Client: My target is the CRISPR-associated endoribonuclease Cas2 from Pseudomonadota. The site spans helix and strand residues and neighbouring loops, and the binder is a nanobody.

The target sequence is: MNLYSKYLVCYDIENNKTRTKFFEKMKDFGLQPIQKSVFYGFLNQAEFNSVRKLAFELLAASNDKCIFMKCNISPEEFKQQFIGYDNFIFLEPDGYETI

The starting nanobody is: QLQLVETGGGLVKPGGSLRLSCVVSGFKINGNFMAWVRQAPGKELEWVSDILSVAGIKYYADSVKGRFTISTDNAKNTLYLQMSSLKPEDTAVYYCAREAGGSPGEYDYWGQGTQVTVSS

Consultant: All structures and outcomes here are computed, with no experiment behind them. Numbering runs sequentially along each chain, without an antibody scheme. Each step changes the best binder so far, which we call the baseline.

Client: What is the expected affinity change for Val54Ile + Pro104Lys?

Consultant: A predicted increase, so this becomes the baseline. In CDR2, Val54 rests against target Gln32 and Leu91, with a backbone hydrogen bond to Gln32. Ile54 keeps the Leu91 contact and pairs its backbone with that of target Ile89. In CDR3, Pro104 lies against target Lys36, which Lys104 only grazes. The backbone pairing may help, but neither substitution can take the credit alone.

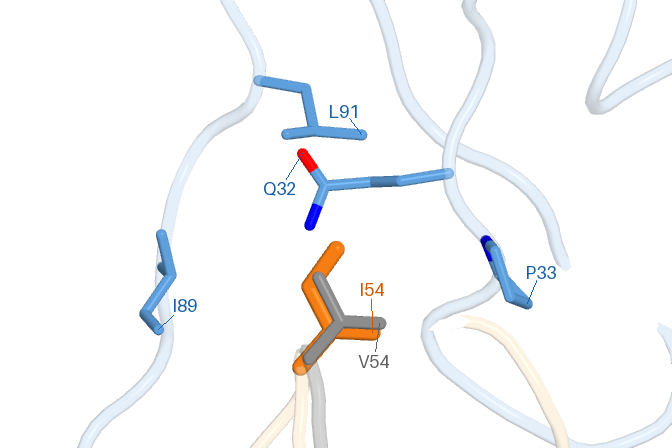
Val54Ile, with the old side chain gray, the new one orange, and target Gln32, Pro33, Ile89 and Leu91 blue. Only one of the repeated predictions is pictured each time, with dashes for its possible hydrogen bonds; the text goes by what most predictions agree on, which may be fewer bonds.

Client: Does Asn30Ile weaken or strengthen the association?

Consultant: It is predicted to strengthen it, and is carried forward. Asn30 in CDR1 has no lasting contact with the target, while Ile30 just brushes target Ile89. A nonpolar side chain may suit that neighbour better, though so faint a contact hardly explains the gain.

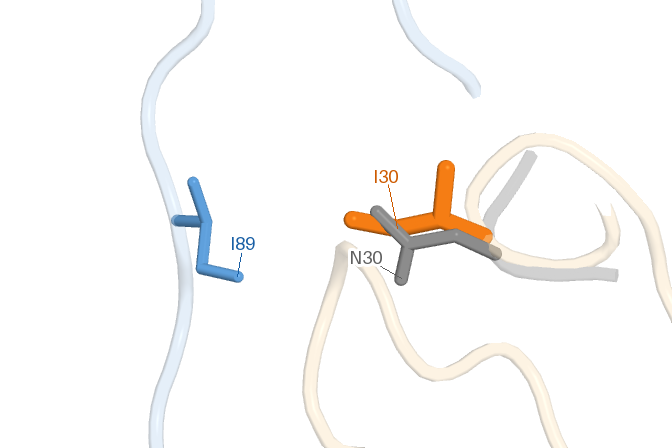
Asn30Ile, shown with target Ile89.

Client: Does Phe33Glu + Asp50Glu make the association less stable?

Consultant: Yes, far less stable in the prediction, so the baseline stays. Phe33 in CDR1 nestles against target Phe23, Gln35 and Lys36, whereas Glu33 offers only a salt bridge to Lys36. In CDR2, Glu50 bridges to that lysine as Asp50 does. Binder Ser103 and Lys104 also pick up contacts with it, and Ser103 loses its hydrogen bond to target Arg19. Extra charge around the lysine seems a poor trade for aromatic packing.

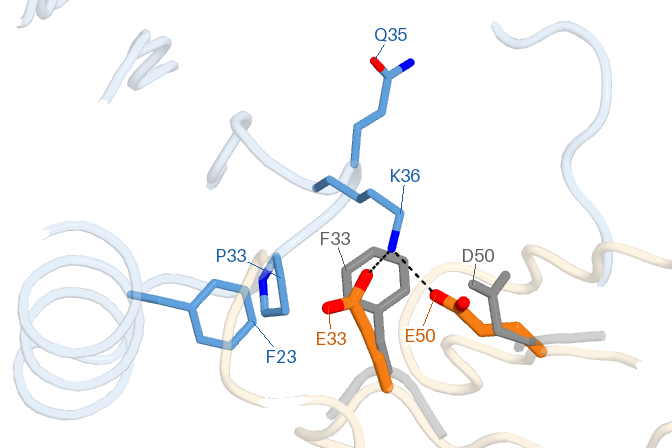
Phe33Glu + Asp50Glu, with target Phe23, Pro33, Gln35 and Lys36.

Client: Would Ala55Arg bind better or worse than the baseline?

Consultant: Far worse, by prediction, and it is dropped. Ala55 in CDR2 tucks against target Ile34, Tyr85 and Phe88. With arginine, the binder has no reliable modelled placement, so its contacts are unknown. A long, charged side chain probably fits badly among those hydrophobic residues.

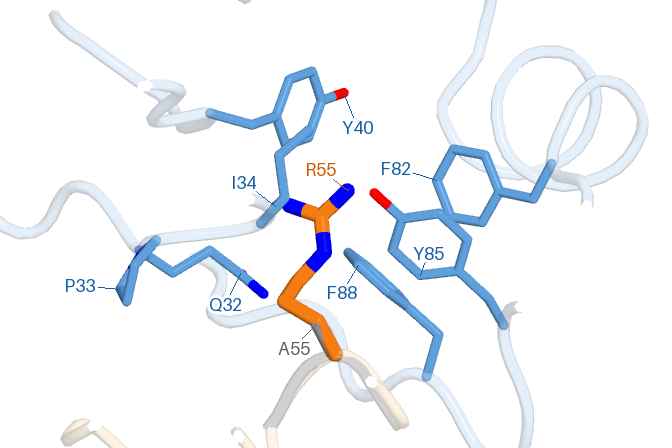
Ala55Arg laid onto the earlier design's pose, near target Ile34, Phe82, Tyr85 and Phe88.

Client: Does Asp50Gln + Ile57Asn undermine what the baseline does well?

Consultant: Yes, predicted binding suffers badly, and neither is kept. Asp50's salt bridge to target Lys36 dwindles to a glancing contact with neutral Gln50. In CDR2, Asn57 lies against target Tyr85 as Ile57 does, and adds a hydrogen bond to the backbone of target Ile34. However, binder Phe33 loses target Gln35, and binder Gly56 loses its backbone bond to target Asp86. The missing salt bridge is a plausible cause, but it isn't isolated.

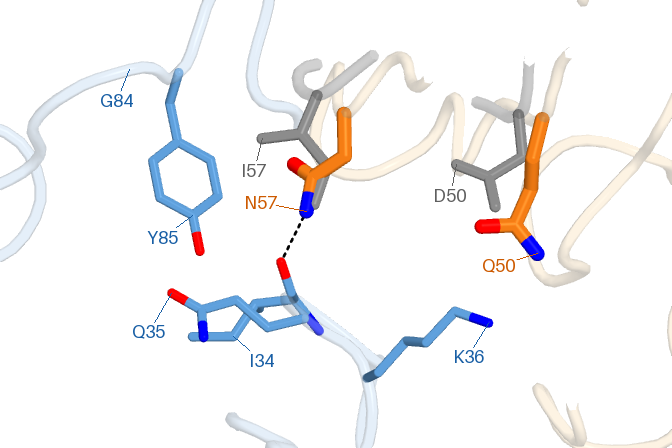
Asp50Gln + Ile57Asn, with target Ile34, Gln35, Lys36 and Tyr85.

Client: Is Ile57Ser bad news for binding?

Consultant: Yes, computed binding is weaker, so Ile57 stays. Serine gives up the packing against target Tyr85 for a hydrogen bond to the backbone of target Ile34. A potentially repulsive approach between binder Arg98 and target Lys27 also disappears. Apparently neither benefit repays the lost hydrophobic contact.

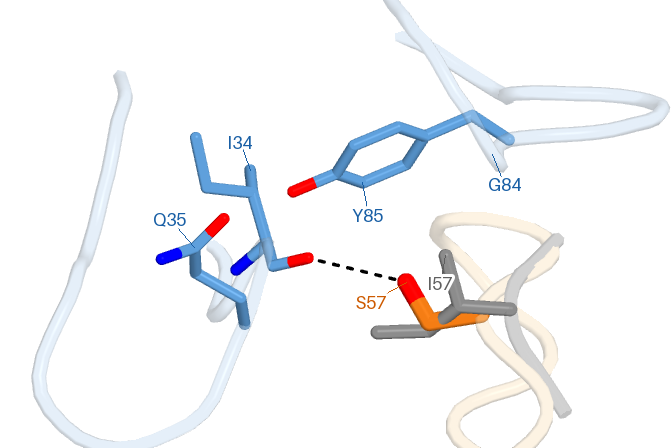
Ile57Ser, with target Ile34, Gln35, Gly84 and Tyr85.

Client: How is affinity expected to change with Gly31Leu?

Consultant: It is expected to rise, and Leu31 joins the baseline. Gly31 in CDR1 makes a backbone hydrogen bond to target Lys27, while leucine instead leans on target Leu91. Elsewhere, binder Ile54 gains packing against target Ile89, binder Ile57 reaches target Gln35, and binder Arg98 forms a salt bridge with target Glu24. The gain may reflect both the leucine pairing and a closer fit across the site.

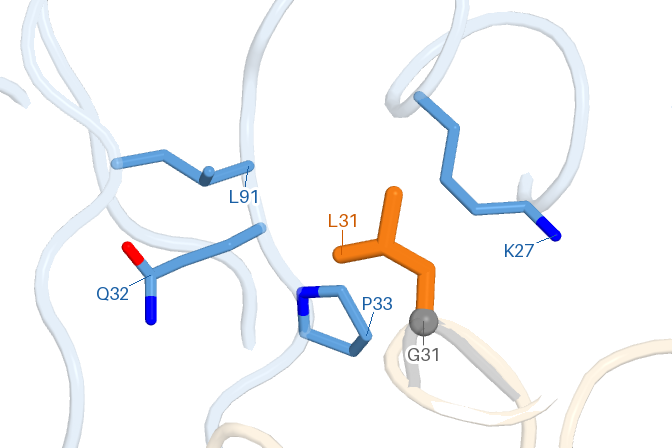
Gly31Leu, with target Lys27, Gln32, Pro33 and Leu91.

Client: Does Ser53Ala strengthen the association or weaken it?

Consultant: Neither, according to the prediction, so the baseline keeps serine. Either residue at this CDR2 position only skims target Asn87, which suggests that the hydroxyl contributes little.

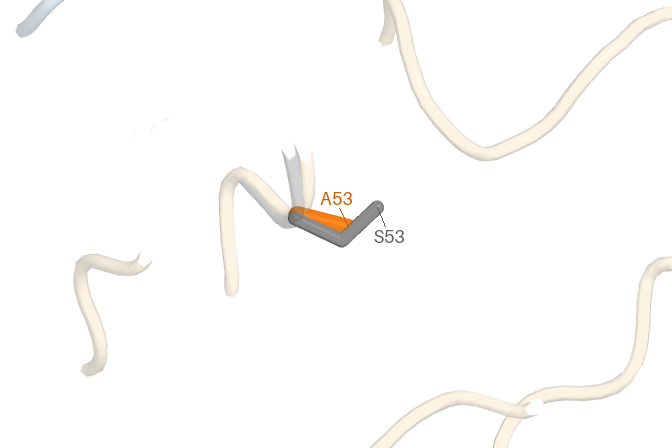
Ser53Ala, with no target residue close enough to be drawn.

Client: Is the complex less stable with Ile54Leu + Ile57His?

Consultant: Yes, it is modelled as much less stable, and the pair is set aside. Leu54 reproduces Ile54's contacts with target Gln32, Ile89 and Leu91, backbone bond included. His57 preserves the packing against target Gln35 and Tyr85 and adds a hydrogen bond to Tyr85. The visible loss is the backbone bond from binder Gly56 to target Asp86. That may contribute, but the contacts don't fully explain so large a drop.

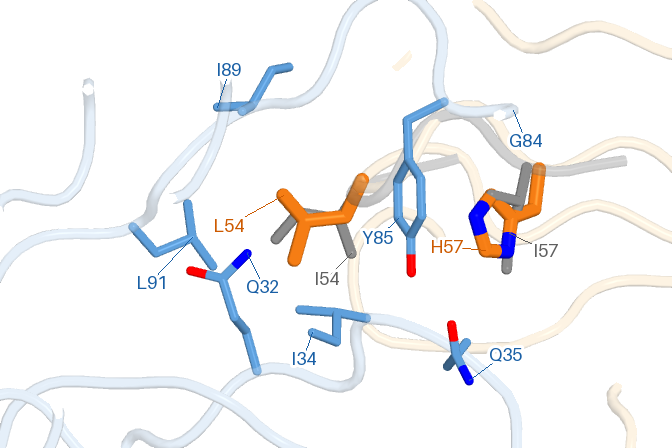
Ile54Leu + Ile57His, with target Gln32, Gln35, Tyr85, Ile89 and Leu91.

Client: Would Ile54Tyr bind better or worse than the baseline?

Consultant: Much worse is the prediction, so Ile54 remains. Isoleucine fits against target Gln32, Ile89 and Leu91 while its backbone bonds to Ile89. The tyrosine variant cannot be placed on the target with confidence. Its ring may be too bulky for a spot that accommodates valine, isoleucine and leucine.

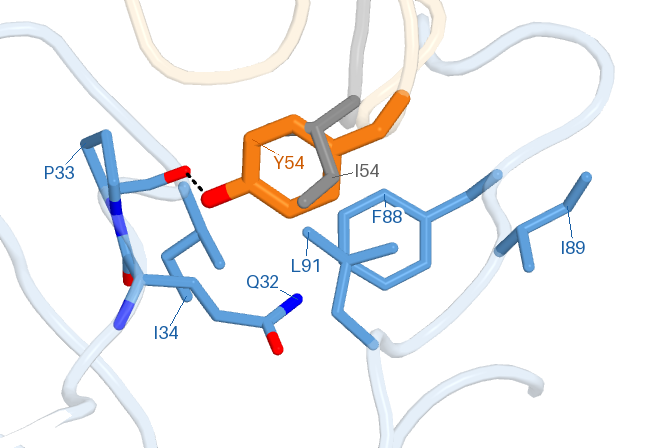
Ile54Tyr, with target Gln32, Phe88, Ile89 and Leu91.

Client: Does Phe33Leu undercut the baseline's strengths?

Consultant: Yes, severely in the prediction, and it is discarded. Leucine keeps phenylalanine's contact with target Lys36 but loses target Phe23 and Gln35. Nearby, binder Leu52 replaces Ile57 against target Gln35, and binder Ile54 picks up target Pro33. Being hydrophobic seems insufficient here, and the broad aromatic ring is probably what spans this patch.

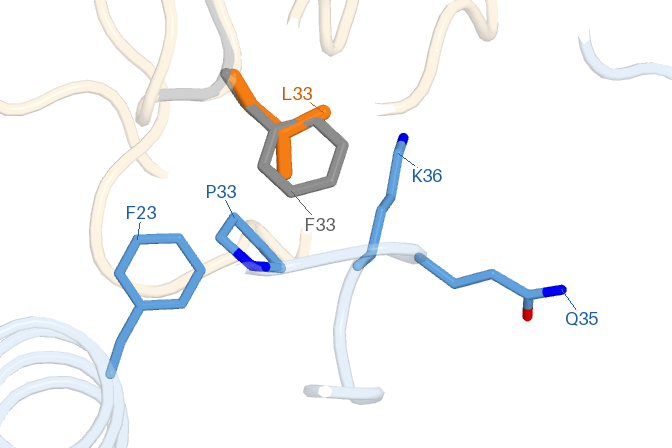
Phe33Leu, with target Phe23, Pro33, Gln35 and Lys36.

Client: Is Ala55Tyr + Ala100Asn bad news for binding?

Consultant: Yes, very bad news for predicted binding, so both alanines stay. Ala55 sits against target Ile34, Tyr85 and Phe88, while Ala100 in CDR3 scarcely reaches target Thr20. The variant has no trustworthy bound arrangement to compare. Crowding at position 55 would agree with the arginine result, though Asn100 may share the blame.

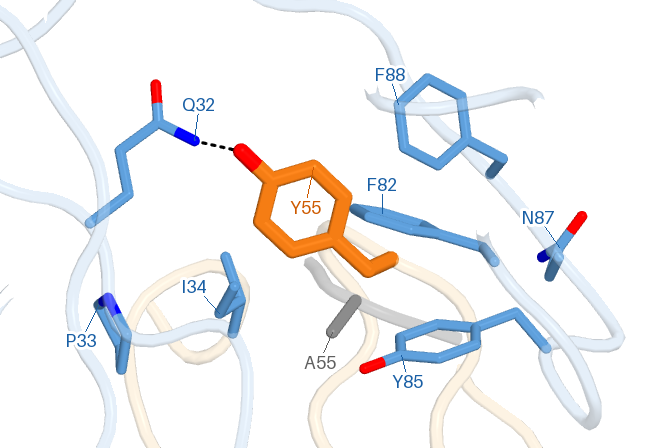
Ala55Tyr, with target Ile34, Phe82, Tyr85 and Phe88.

Client: What affinity change should I expect from Gly102Gln?

Consultant: A computed decrease, which leaves the baseline unchanged. Gly102 in CDR3 hydrogen-bonds through its backbone to target Lys36. Glutamine loses that bond, although it packs against target Phe23 and Lys36 and hydrogen-bonds to target Tyr11 and the backbone of target Ser37. Glycine may allow a loop shape worth more than those additions.

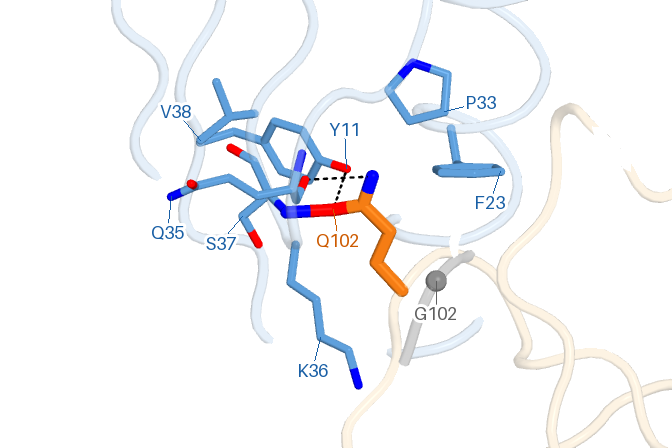
Gly102Gln, with target Tyr11, Phe23, Lys36 and Ser37.

Client: Does Ala55Leu loosen or tighten the association?

Consultant: It loosens the modelled association and is not kept. Leucine retains alanine's contacts with target Ile34, Tyr85 and Phe88, reaches target Phe82 and Phe90, and forms backbone bonds with target Asp86 and Asn87. Binder Ser53 also bonds to that asparagine. Yet binder Gly56 loses its bond to target Asp86, and binder Ile57 loses target Gln35. The larger side chain appears to fit only by rearranging its neighbours.

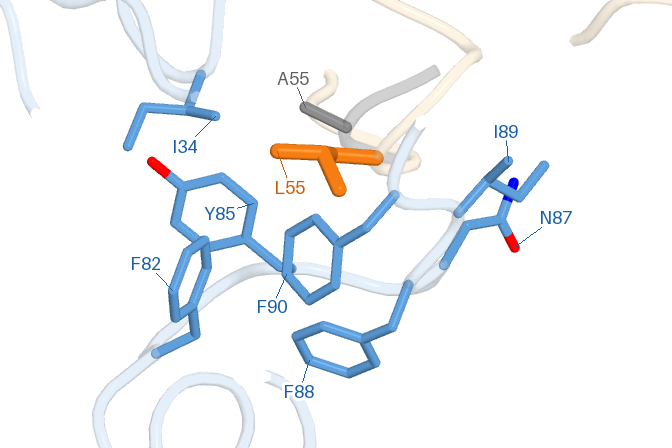
Ala55Leu, with target Ile34, Phe82, Tyr85, Phe88 and Phe90.

Client: Does Gly56Tyr destabilize the association?

Consultant: Yes, predicted stability falls sharply, so glycine stays. Tyrosine lies against target Asn87 and Ile89, but Gly56's backbone pairing with target Asp86 is gone, as is binder Ile57's contact with target Gln35. Glycine can adopt backbone angles that other residues resist, and this part of CDR2 may depend on them.

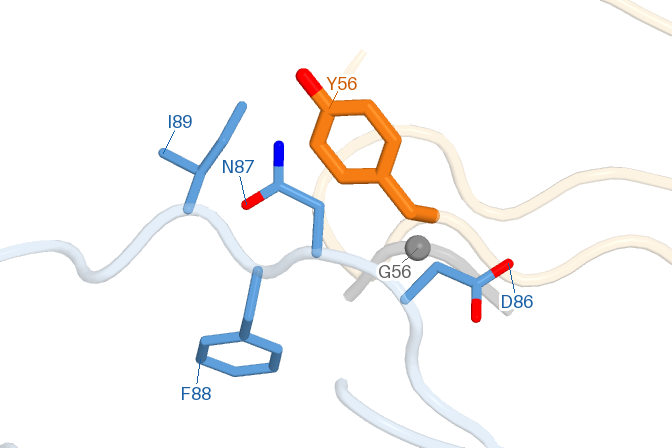
Gly56Tyr, with target Asp86, Asn87, Phe88 and Ile89.

Client: With Leu31 now in the baseline, would Ile57Ser bind better or worse?

Consultant: Worse again in the prediction, and it is dropped. Ile57 now rests on both Gln35 and Tyr85 of the target, whereas serine makes only fleeting contact with target Ile34 and Tyr85. The same outcome in both backgrounds suggests that isoleucine's nonpolar bulk matters.

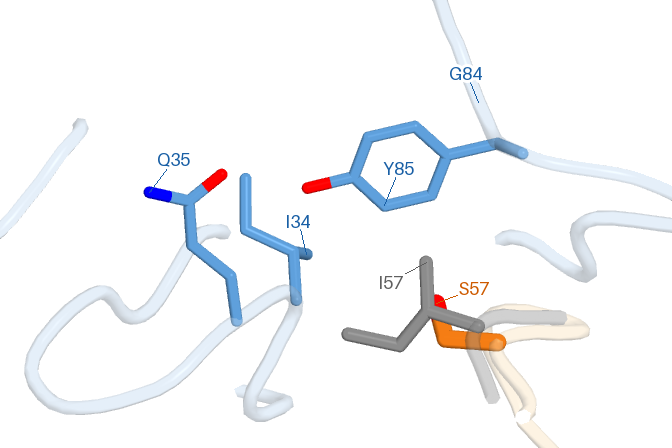
Ile57Ser, beside target Ile34, Gln35, Gly84 and Tyr85.

Client: Does Ile57Leu + Gly101Thr undermine the baseline's hold on the target?

Consultant: Yes, the computed hold is far weaker, and neither is adopted. Leu57 keeps target Tyr85 but loses target Gln35. In CDR3, Gly101 lightly touches target Arg19, Thr20 and Phe23, while threonine presses against them and hydrogen-bonds to Arg19. Binder Ser103 loses its own bond to that arginine. Either the altered shape at 57 or the added bulk at 101 could be responsible.

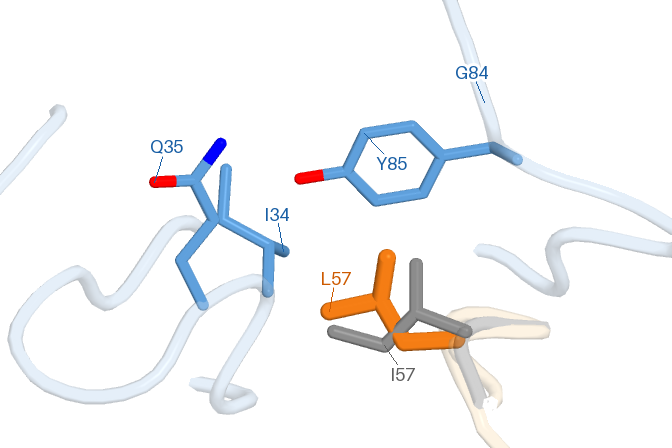
Ile57Leu, with target Ile34, Gln35, Gly84 and Tyr85.

Client: Is Ile57Arg + Gly101Glu bad news for the interaction?

Consultant: Yes, predicted binding is far poorer, and the baseline stands. Arg57 keeps isoleucine's contacts with target Gln35 and Tyr85. Glu101 goes well beyond glycine's light touch, packing against target Tyr11 and Phe23 and hydrogen-bonding to target Tyr11 and Ser37. However, binder Asp50 loses its salt bridge to target Lys36. Another acid may disturb the charge pairing there, though the substitutions' effects can't be separated.

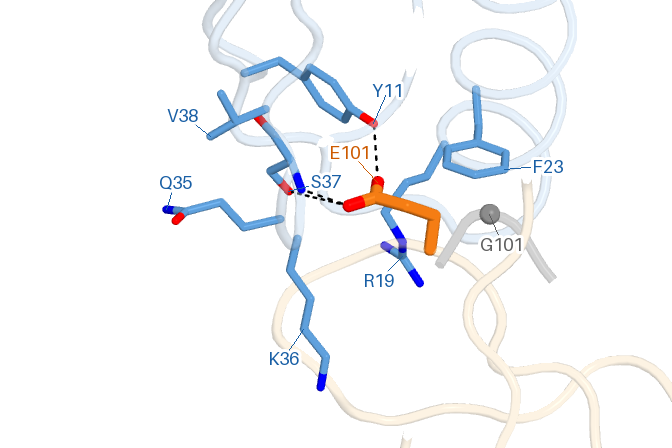
Gly101Glu, with target Tyr11, Phe23, Lys36 and Ser37.

Client: What is the expected affinity change for Glu106Asp?

Consultant: None to speak of is predicted, so Glu106 stays. This CDR3 glutamate both touches and hydrogen-bonds to target Asn16. The shorter aspartate keeps the contact without the bond, suggesting that the bond adds little.

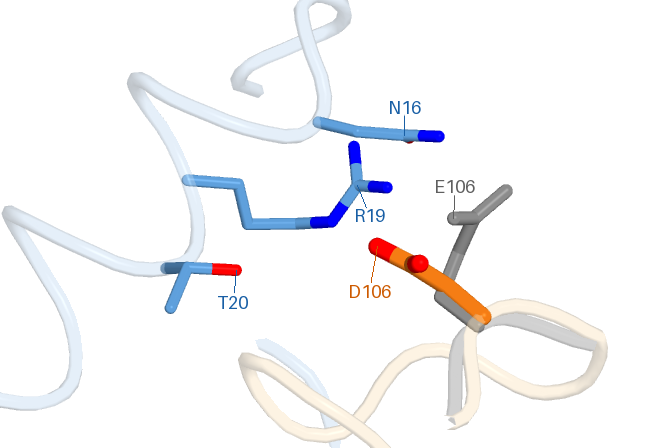
Glu106Asp, with target Asn16, Arg19 and Thr20.

Client: Which design comes out best overall?

Consultant: The one carrying Asn30Ile + Gly31Leu + Val54Ile + Pro104Lys. It is predicted to bind far better than the starting nanobody, and its interface is modelled with confidence.

Its sequence is: QLQLVETGGGLVKPGGSLRLSCVVSGFKIILNFMAWVRQAPGKELEWVSDILSIAGIKYYADSVKGRFTISTDNAKNTLYLQMSSLKPEDTAVYYCAREAGGSKGEYDYWGQGTQVTVSS

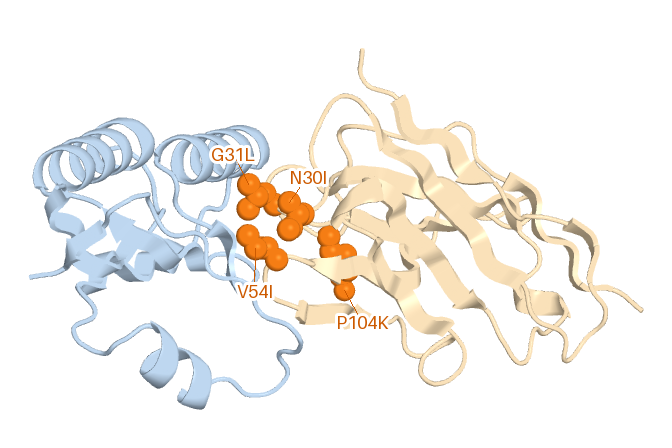
The whole final complex, with the target pale blue, the binder pale orange and the side chains that differ from the start as orange spheres.

Client: So what does this target want from a binder?

Consultant: The predictions favor closely fitted hydrophobic contacts from CDR1 and CDR2. That means an aromatic Phe33 against target Phe23, Gln35 and Lys36, and aliphatic residues at binder positions 30, 31 and 54 near target Ile89 and Leu91. They also favor a small Ala55 against target Ile34, Tyr85 and Phe88, and Ile57 against target Gln35 and Tyr85. Binder Leu52, never varied, covers target Pro33 and Ile34. Backbone bonds run from binder Ile54, Gly56 and Gly102 to target Ile89, Asp86 and Lys36 respectively, and both glycines look worth keeping.

Among the polar contacts, the favored design pairs acidic Asp50 and Glu99 with target Lys36, Arg98 with target Glu24, Asn32 with target Lys27 and Ser103 with target Arg19, though no step isolates their worth. Binder positions 53 and 106 tolerate the conservative changes tried.

The predictions argue against enlarging binder residues 55, 56 or 102, putting tyrosine at 54, shrinking 57 to serine or removing the ring at 33. Replacing Gly101 also looks risky, though that evidence comes only from paired substitutions. Several variants gain contacts and still fare worse, so the predictions favor new nonpolar contact near target Ile89 and Leu91 that leaves the existing packing and the CDR2 backbone bonds in place.